# Side-chain substitutions in a nanobody directed at a Hyphomicrobiales toxin

The target is a toxin from Hyphomicrobiales, and the chain used here may represent a single domain of it. The site combines a largely hydrophobic patch of strand residues with neighboring loops and helical segments. All structures and outcomes described here are computational predictions, and none comes from an experiment.

Target sequence: MSFRLTPAADDDVLAIYAHSKSTFGVRQAERYYQELVACFSVLADQPRMARQRLEFDPPFRAHFHASHVIAYIEAGQDILILRVFHAHQDWPNLM

Starting nanobody sequence: EVQLVESGGGVVQPGGSLRLSCVASRIDVGLSVMAWYRQTPGNQRDWLATIYHYDILRYADSVKGRFTVSRDNAKNTVYLQMNSLRPEDTALYYCRDFLKNYWGQGTLVTVSS

Computed backbone of the complex, before any changes:
């Protein structure tokens, strides 16, 4: 079981890394990046741990990790990470 | 600015077929999550179909087996092939970039004898 990111999700992760690096330094940015990737792997192993958000059409799952929201769907035996939003932005209205 | 332009709507008899097109500019449909919706007067838009990356496809139960979403990255175009059309398929059909929330203007499909 594995995960893949959309190009939009890749851009989100890069922006998170760049912000963390400029604010807290490269070591913290690398540590948080590793935490995010580990979180994606956990979601790939247990894709139904976050509930389906039926208020969206089409629906997706949203998992909160630290200050971020990981939006994803099940895709066969894998998951597809759609976006990674900051928890403080109005992410439900961004989709 | 991003534009999505639907076309291919028209009048067709029950049992007929139409192919809708959604041509995009300023976004790459191959790098986006593209979806089709429809709307009748006085009602909310209904989701119909989505094409994700890696050709992952999802359909609403109401159209599964009759409608097919596809894309042609060289033409930057998403298609909705509609078969076995019914009068209740009469609606304004929209395409959408789901991840960026851009909408087209819609194309009208009328199914009547």
């Amino acid at each position: 079981m594995s995960f893949r990111l959309t190009p939009a999700a890749d851009d989100d992760v890069l922006a998170i890394y760049a912000h963390s690096k400029s604010t807290f330094g490269v070591r913290q940015a690398e540590r948080y990046y590793q935490e995010l990737v580990a979180c994606f792997s956990v979601l790939a192993d247990q894709p139904r741990m976050a509930r389906q958000r039926l208020e969206f059409d089409p629906p997706f799952r949203a998992h909160f990790h630290a200050s971020h929201v990981i939006a994803y769907i099940e895709a066969g035996q894998d998951i597809l990470i759609l976006r990674v939003f900051h928890a403080h932005q109005d992410w439900p209205n961004l989709m | 600015e991003v534009q999505l332009v639907e076309s291919g709507g028209g009048v067709v008899q029950p049992g007929g077929s139409l192919r809708l097109s959604c041509v995009a500019s300023r976004i790459d449909v191959g790098l986006s999550v593209m979806a089709w919706y429809r709307q009748t007067p006085g009602n909310q838009r209904d989701w119909l179909a989505t094409i994700y990356h890696y050709d992952i496809l999802r359909y609403a139960d109401s159209v599964k087996g009759r409608f097919t979403v596809s894309r042609d990255n060289a033409k930057n175009t998403v298609y909705l092939q509609m078969n076995s059309l019914r009068p209740e398929d009469t609606a304004l059909y929209y395409c959408r970039d789901f991840l960026k929330n851009y909408w087209g203007q819609g194309t009208l499909v009328t199914v009547s004898s």

Residues are numbered sequentially along each chain, without an antibody numbering scheme. Substitutions always refer to the binder, and target residues are identified as such.

In the starting model, CDR2 lies across the target's strands. Y52 rests against target I73, L80 and L82, Y54 against target R4 and L80, and I56 against target A75, while R58 hydrogen-bonds to the backbone of target E74. H53 meets target T6 and P7, and L31 of CDR1 also touches that proline. In CDR3, F98 contacts target P58, F60 and M95, and L99 contacts target T6, L82 and R83. Framework residues Y37 and W47 engage the target loop around D57. This design is the initial running best.

## 1. V33Y, Y52W, H53Q and Y54F

Against the target, V33Y, Y52W, H53Q and Y54F together make for a far worse predicted binder. The variant cannot be placed reliably on the target, so its contacts are unknown. Y52W enlarges a ring already seated against target I73, L80 and L82, and V33Y adds bulk at a CDR1 position that had no stable contact. Crowding is plausible, but the effects cannot be separated from those at positions 53 and 54.

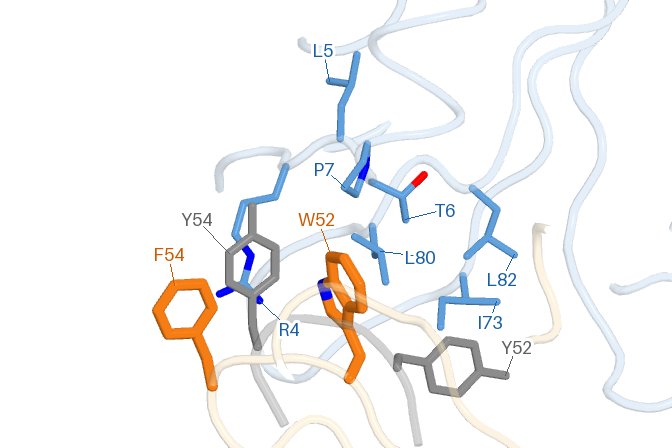
Y52W and Y54F near target R4, I73, L80 and L82, with old side chains in gray, new ones in orange and target residues in blue. Only one of the repeated predictions is pictured each time, with dashes for its possible hydrogen bonds; the description keeps to bonds found in a majority of the models.

## 2. T50I, Y52H and L99Y

The binder bearing T50I, Y52H and L99Y is predicted to engage the target far less tightly than the running best does. No dependable binding orientation emerges. In the starting design, T50 only grazes target P58, whereas Y52 and L99 share target L82. A smaller, more polar histidine may cover this greasy surface poorly, and tyrosine may not fit the space that leucine fills.

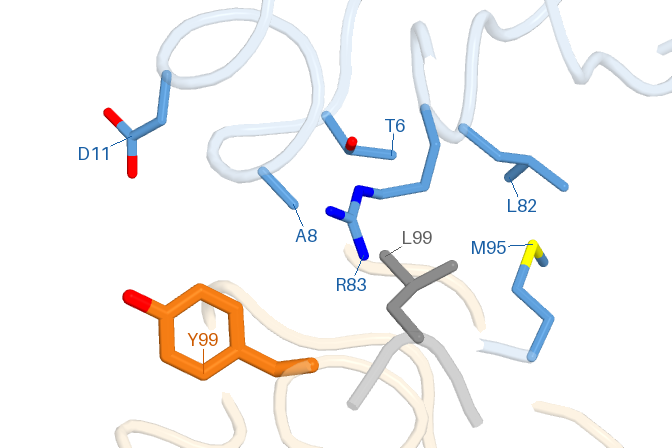
L99Y near target T6, L82 and R83, with the variant superimposed on the earlier design.

## 3. R58F

Grafting R58F onto the running best greatly loosens its modelled grip on the target. This single substitution is enough to leave the binder's placement uncertain. R58 in CDR2 hydrogen-bonds to the backbone of target E74, and a phenyl ring has no donor to offer in its place. That bond, or the long and flexible side chain that delivers it, probably helps position the binder.

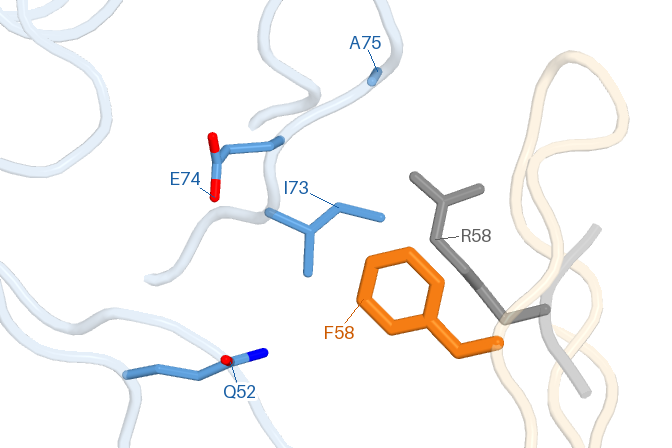
R58F beside target I73, E74 and A75.

## 4. Y52F, R58F, F98Y and K100R

Binding-wise, the variant with Y52F, R58F, F98Y and K100R is predicted to be severely impaired. It has no well-defined position on the target. Three of the substitutions are conservative: Y52F removes a hydroxyl, F98Y adds one near target P58, F60 and M95, and K100R retains a positive charge at the margin by target A8. Because R58F is damaging alone, the variant says little about any of them.

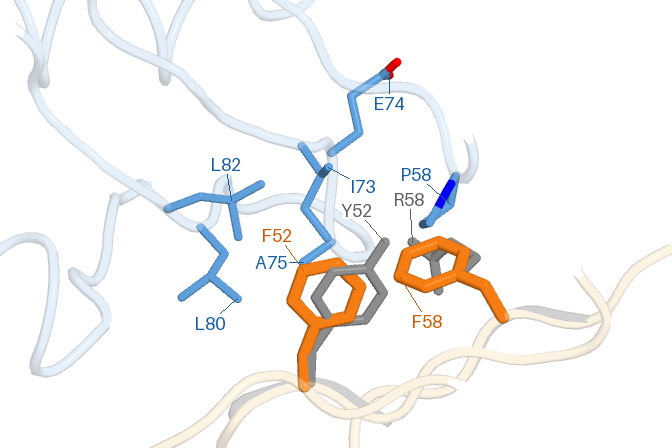
Y52F and R58F near target I73, E74, L80 and L82, with the variant superimposed on the earlier design.

## 5. L31R, Y54R and R58Y

In the presence of L31R, Y54R and R58Y, predicted binding appears sharply diminished. The modelled complex is too uncertain to yield contacts. Y54R puts a positive charge where a ring lay against target R4, which could cause repulsion, and L31R adds another near target P7. Tyrosine at position 58 can donate a hydrogen bond, but its rigid ring may not reach the backbone of target E74 as arginine does. The starting design remains the running best.

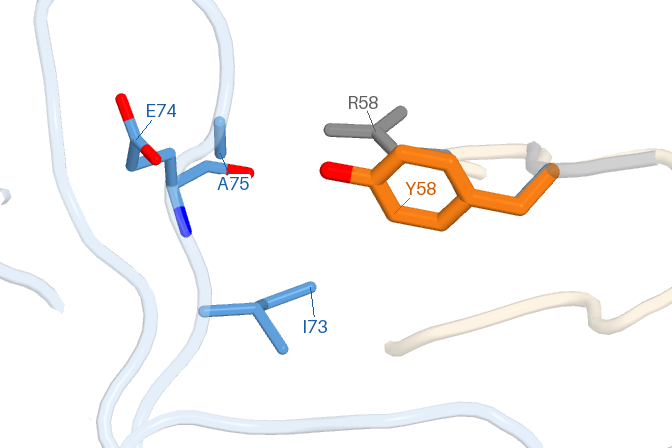
R58Y beside target I73, E74 and A75, with the variant superimposed on the earlier design.

## 6. H53E

Against the target, H53E makes for a better predicted binder. Glutamate touches target T6 and P7 just as histidine did, so its own contacts do not explain the gain. In this model the neighboring Y54 also hydrogen-bonds to the backbone of target L5, which may reflect a small adjustment of CDR2. H53E is carried forward.

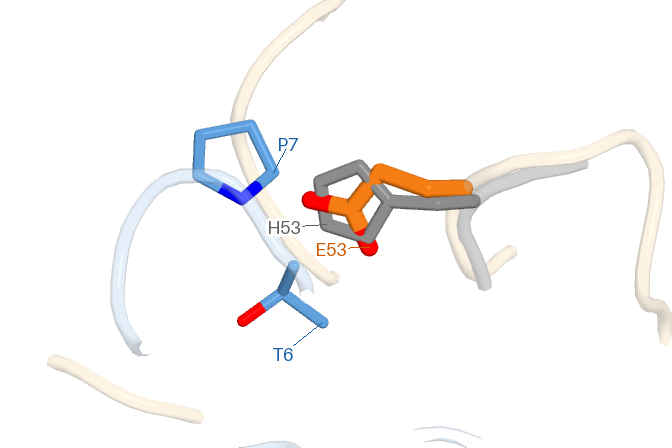
H53E beside target T6 and P7.

## 7. L31F, Y54L and I56F

The binder bearing L31F, Y54L and I56F is expected to engage the target much less tightly than the running best does. It finds no convincing placement, although all three new side chains are hydrophobic. Leucine at position 54 offers neither a flat ring for target R4 and L80 nor a side-chain hydrogen bond. The phenylalanines add bulk against target P7 and A75, so a mismatch in shape is possible at any of the three positions.

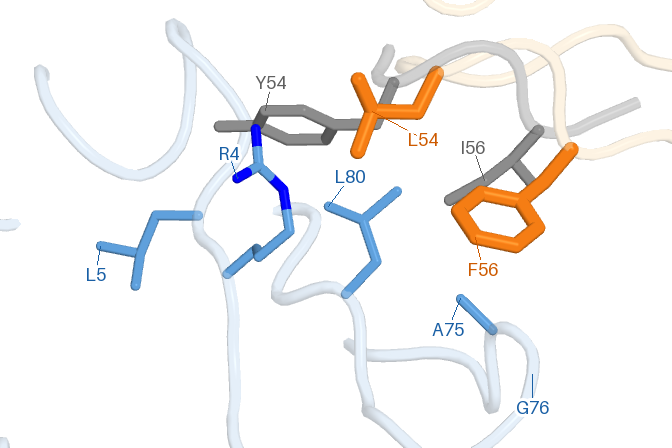
Y54L and I56F near target R4, L5, A75 and L80.

## 8. L31F, F98W, L99P and K100T

Grafting L31F, F98W, L99P and K100T onto the running best drastically loosens its predicted grip. The binder's orientation is unresolved. L99 uses its backbone to hydrogen-bond with target R83, and proline both removes the amide hydrogen and restricts the backbone's conformation. That is a credible cause, but the larger side chains at positions 31 and 98 and the shorter one at 100 may contribute.

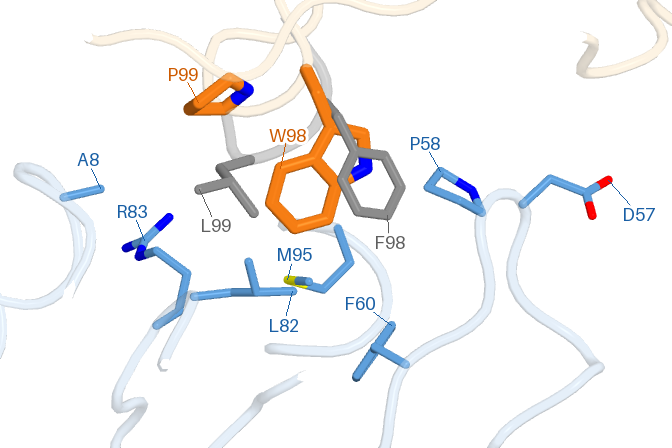
F98W and L99P near target P58, F60, L82, R83 and M95.

## 9. Y54Q, I56Q, F98Y and N101E

Binding-wise, the variant with Y54Q, I56Q, F98Y and N101E is heavily impaired in the prediction. No trustworthy complex is obtained. Each substitution brings polarity or charge toward a nonpolar partner: position 54 faces target L80, position 56 faces target A75, and positions 98 and 101 adjoin target M95. Burying such groups costs them their contact with water, which may account for the collective loss.

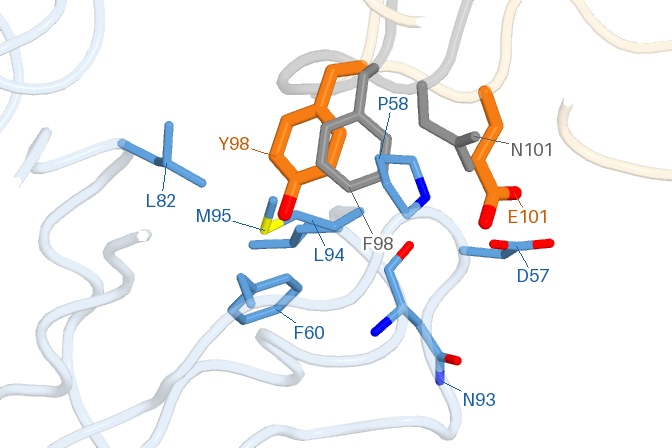
F98Y and N101E near target P58, F60, L94 and M95, with the variant superimposed on the earlier design.

## 10. L31D, E53P and D55G

In the presence of L31D, E53P and D55G, predicted binding appears enhanced. D31 maintains the contact with target P7, while P53 keeps target T6 and releases P7. Position 55 makes no stable contact before or after.

The gains lie elsewhere. I56 now reaches target L80, R96 hydrogen-bonds to the backbone of target D57, and F98 touches that same residue, although L99 loses target L82. Proline and glycine both alter backbone preferences and may let CDR2 settle differently, but no substitution can be credited individually. All three are carried forward.

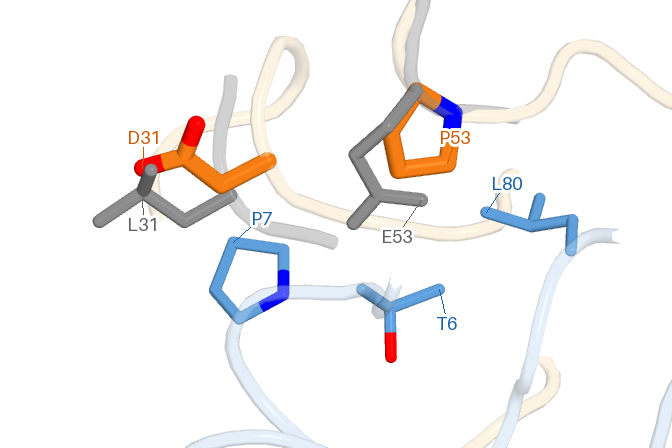
E53P and L31D near target T6, P7 and L80.

## 11. D28T

Against the target, D28T makes for an essentially unchanged predicted binder. Neither aspartate nor threonine at this CDR1 position maintains a contact with the target. The hydrogen bond from R96 to the backbone of target D57 disappears without an evident penalty, suggesting that it contributes little. The running best keeps D28.

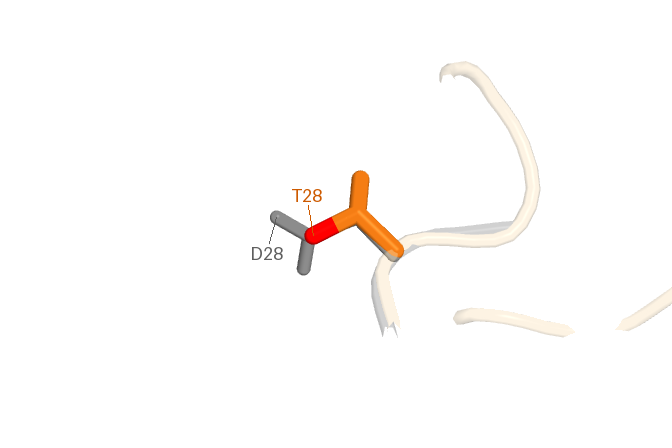
D28T, with no target residue near enough to be drawn.

## 12. P53V, Y54E and I56L

The binder bearing P53V, Y54E and I56L is computed to engage the target far less tightly than the running best does. V53 still touches target T6. E54 forms a salt bridge with target R4, but gives up the contact with target L80 and the hydrogen bond to the backbone of target L5. L56 keeps target A75 but also loses L80.

L99 gains contacts with target A8 and L82, yet neither these nor the salt bridge compensate. A reasonable inference is that covering target L80 is worth more than pairing a charge with target R4.

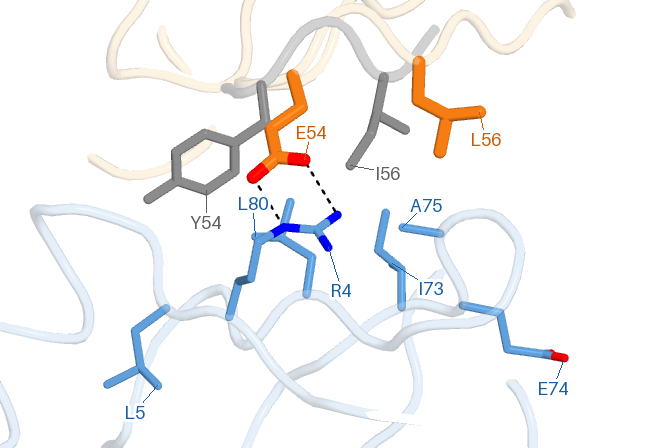
Y54E and I56L near target R4, L5, A75 and L80.

## 13. P53Y

Grafting P53Y onto the running best severely loosens its modelled grip. The binder no longer adopts a clear position on the target. Proline sat against target T6, where histidine and glutamate are also accommodated, so the result is unlikely to reflect a strict need for proline. More probably, tyrosine's large, rigid side chain does not fit this part of the interface.

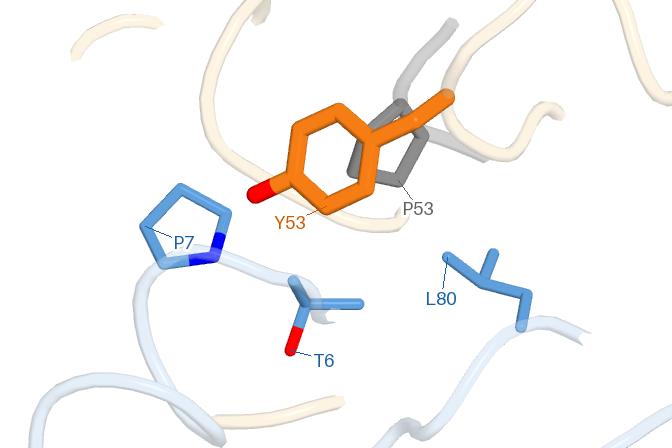
P53Y near target T6, P7 and L80.

## 14. D28T, P53N, Y54F and N101G

Binding-wise, the variant with D28T, P53N, Y54F and N101G is predicted to be improved. N53 retains target T6. F54 stays against target R4 and L80 without the hydrogen bond to target L5, suggesting that the ring matters more than the hydroxyl. T28 makes no stable contact, and G101 only brushes target L94 and M95, where asparagine had rested against M95.

Elsewhere, R96 shifts its hydrogen bond from the backbone of target D57 to that of target M95, and L99 regains target L82. T50 loses target P58, and F98 loses target D57. D28T is neutral alone, so the gain probably arises among the other three substitutions. All four are carried forward.

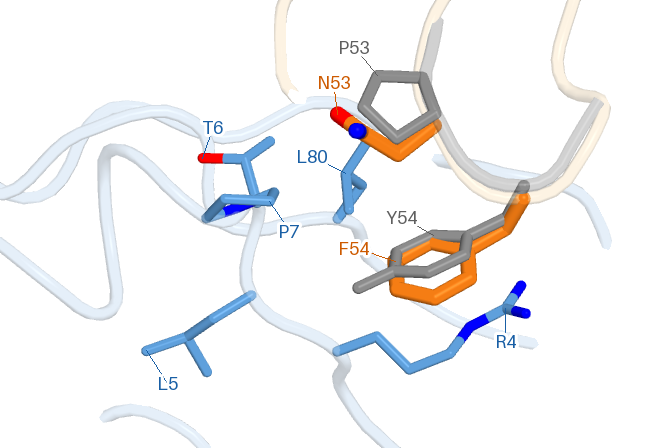
Y54F and P53N near target R4, L5, T6, P7 and L80.

## 15. F98L

In the presence of F98L, predicted binding appears greatly diminished. The binder docks differently, with L98 against target A38 instead of the cluster of target P58, F60 and M95 that phenylalanine occupied. Leucine is hydrophobic but smaller and not planar, which suggests that the aromatic ring anchors CDR3 at the original site.

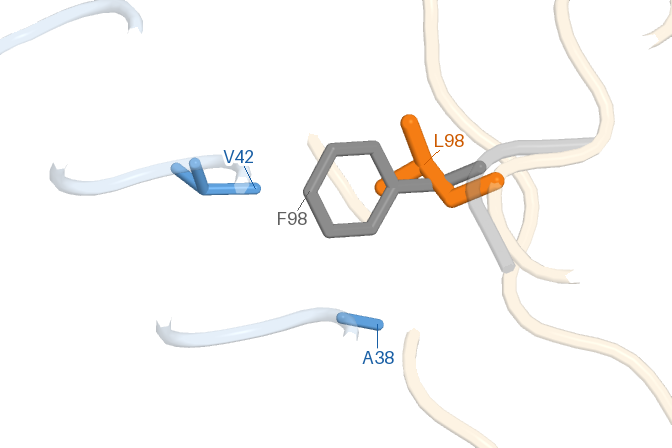
F98L near target A38 and V42, with the two binders superimposed.

## 16. I56V, F98W and K100H

Against the target, I56V, F98W and K100H together make for a much worse predicted binder. W98 keeps target P58, F60 and M95 and extends to target L82. The shorter V56 retains target A75 but no longer reaches L80. H100 skims only target A8, whereas lysine also lightly touched target R83 and L94.

Reduced coverage of target L80, strain from the larger ring or removal of the positive charge could each be responsible. Tryptophan's added contact does not yield a net gain in this combination.

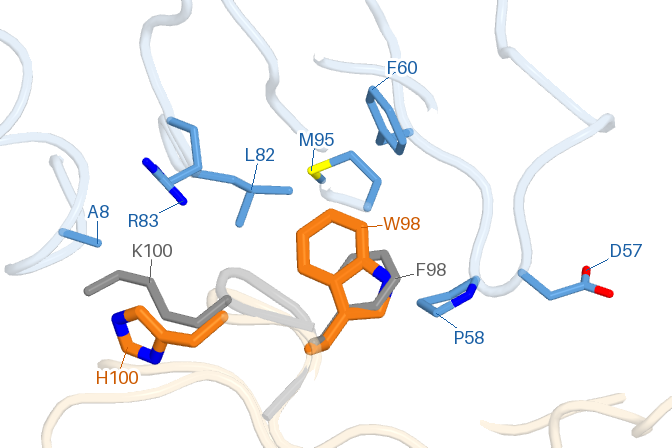
F98W and K100H near target A8, P58, F60, L82, R83 and M95.

## 17. G101I

The binder bearing G101I is predicted to engage the target less tightly than the running best does. Isoleucine makes a firmer contact with target L94 than glycine did, and L99 gains target M95, so the contacts do not explain the decline. A branched side chain may restrict the CDR3 backbone unfavorably. G101 is retained.

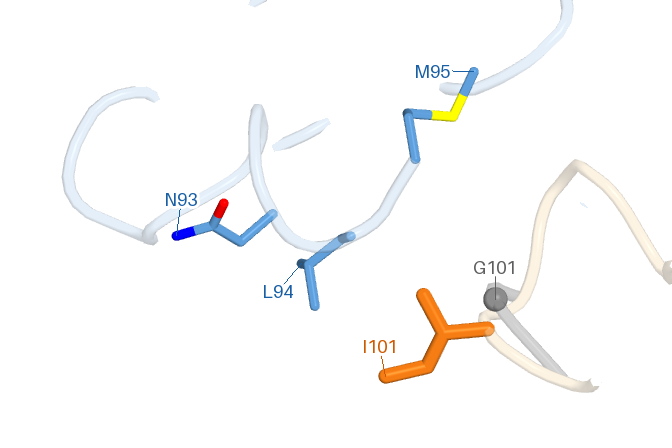
G101I beside target N93, L94 and M95.

## The final design and what the target favors

The best design overall is variant 14, which differs from the start by D28T, L31D, H53N, Y54F, D55G and N101G. It is predicted to bind far better than the starting nanobody, and its interface is modelled with confidence.

Final nanobody sequence: EVQLVESGGGVVQPGGSLRLSCVASRITVGDSVMAWYRQTPGNQRDWLATIYNFGILRYADSVKGRFTVSRDNAKNTVYLQMNSLRPEDTALYYCRDFLKGYWGQGTLVTVSS

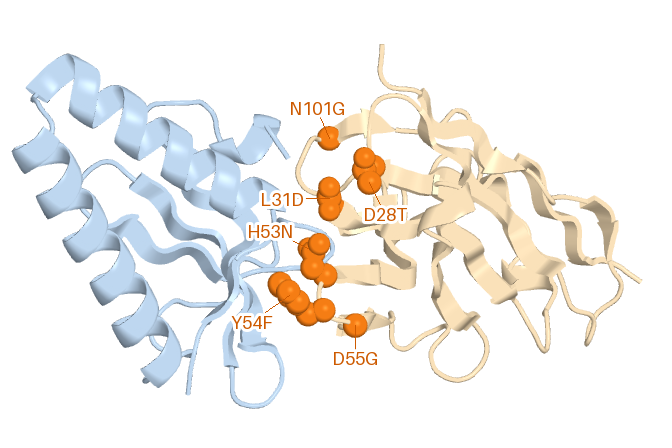
The final complex, with the target in pale blue, the binder in pale orange and side chains that differ from the start as orange spheres.

The predictions favor retaining F98 against target P58, F60 and M95, and R58 as a donor to the backbone of target E74; a single substitution at either position is very costly. They also favor covering the target's hydrophobic strands with Y52, an aromatic ring at 54 and isoleucine at 56, all of which converge on target L80. L99 adds hydrophobic contact and a backbone hydrogen bond to target R83, though the evidence for these four positions comes only from combined substitutions. Framework Y37 and W47 hold the loop around target D57 and are not varied here.

There is more latitude around this core. Position 53 accepts glutamate, proline or asparagine, position 31 accepts aspartate, position 28 tolerates threonine, and glycine is compatible with positions 55 and 101. The predictions disfavor tyrosine at 53, phenylalanine at 58, leucine at 98 and isoleucine at 101, as well as combinations that give up coverage of target L80 for a salt bridge or for added contact elsewhere.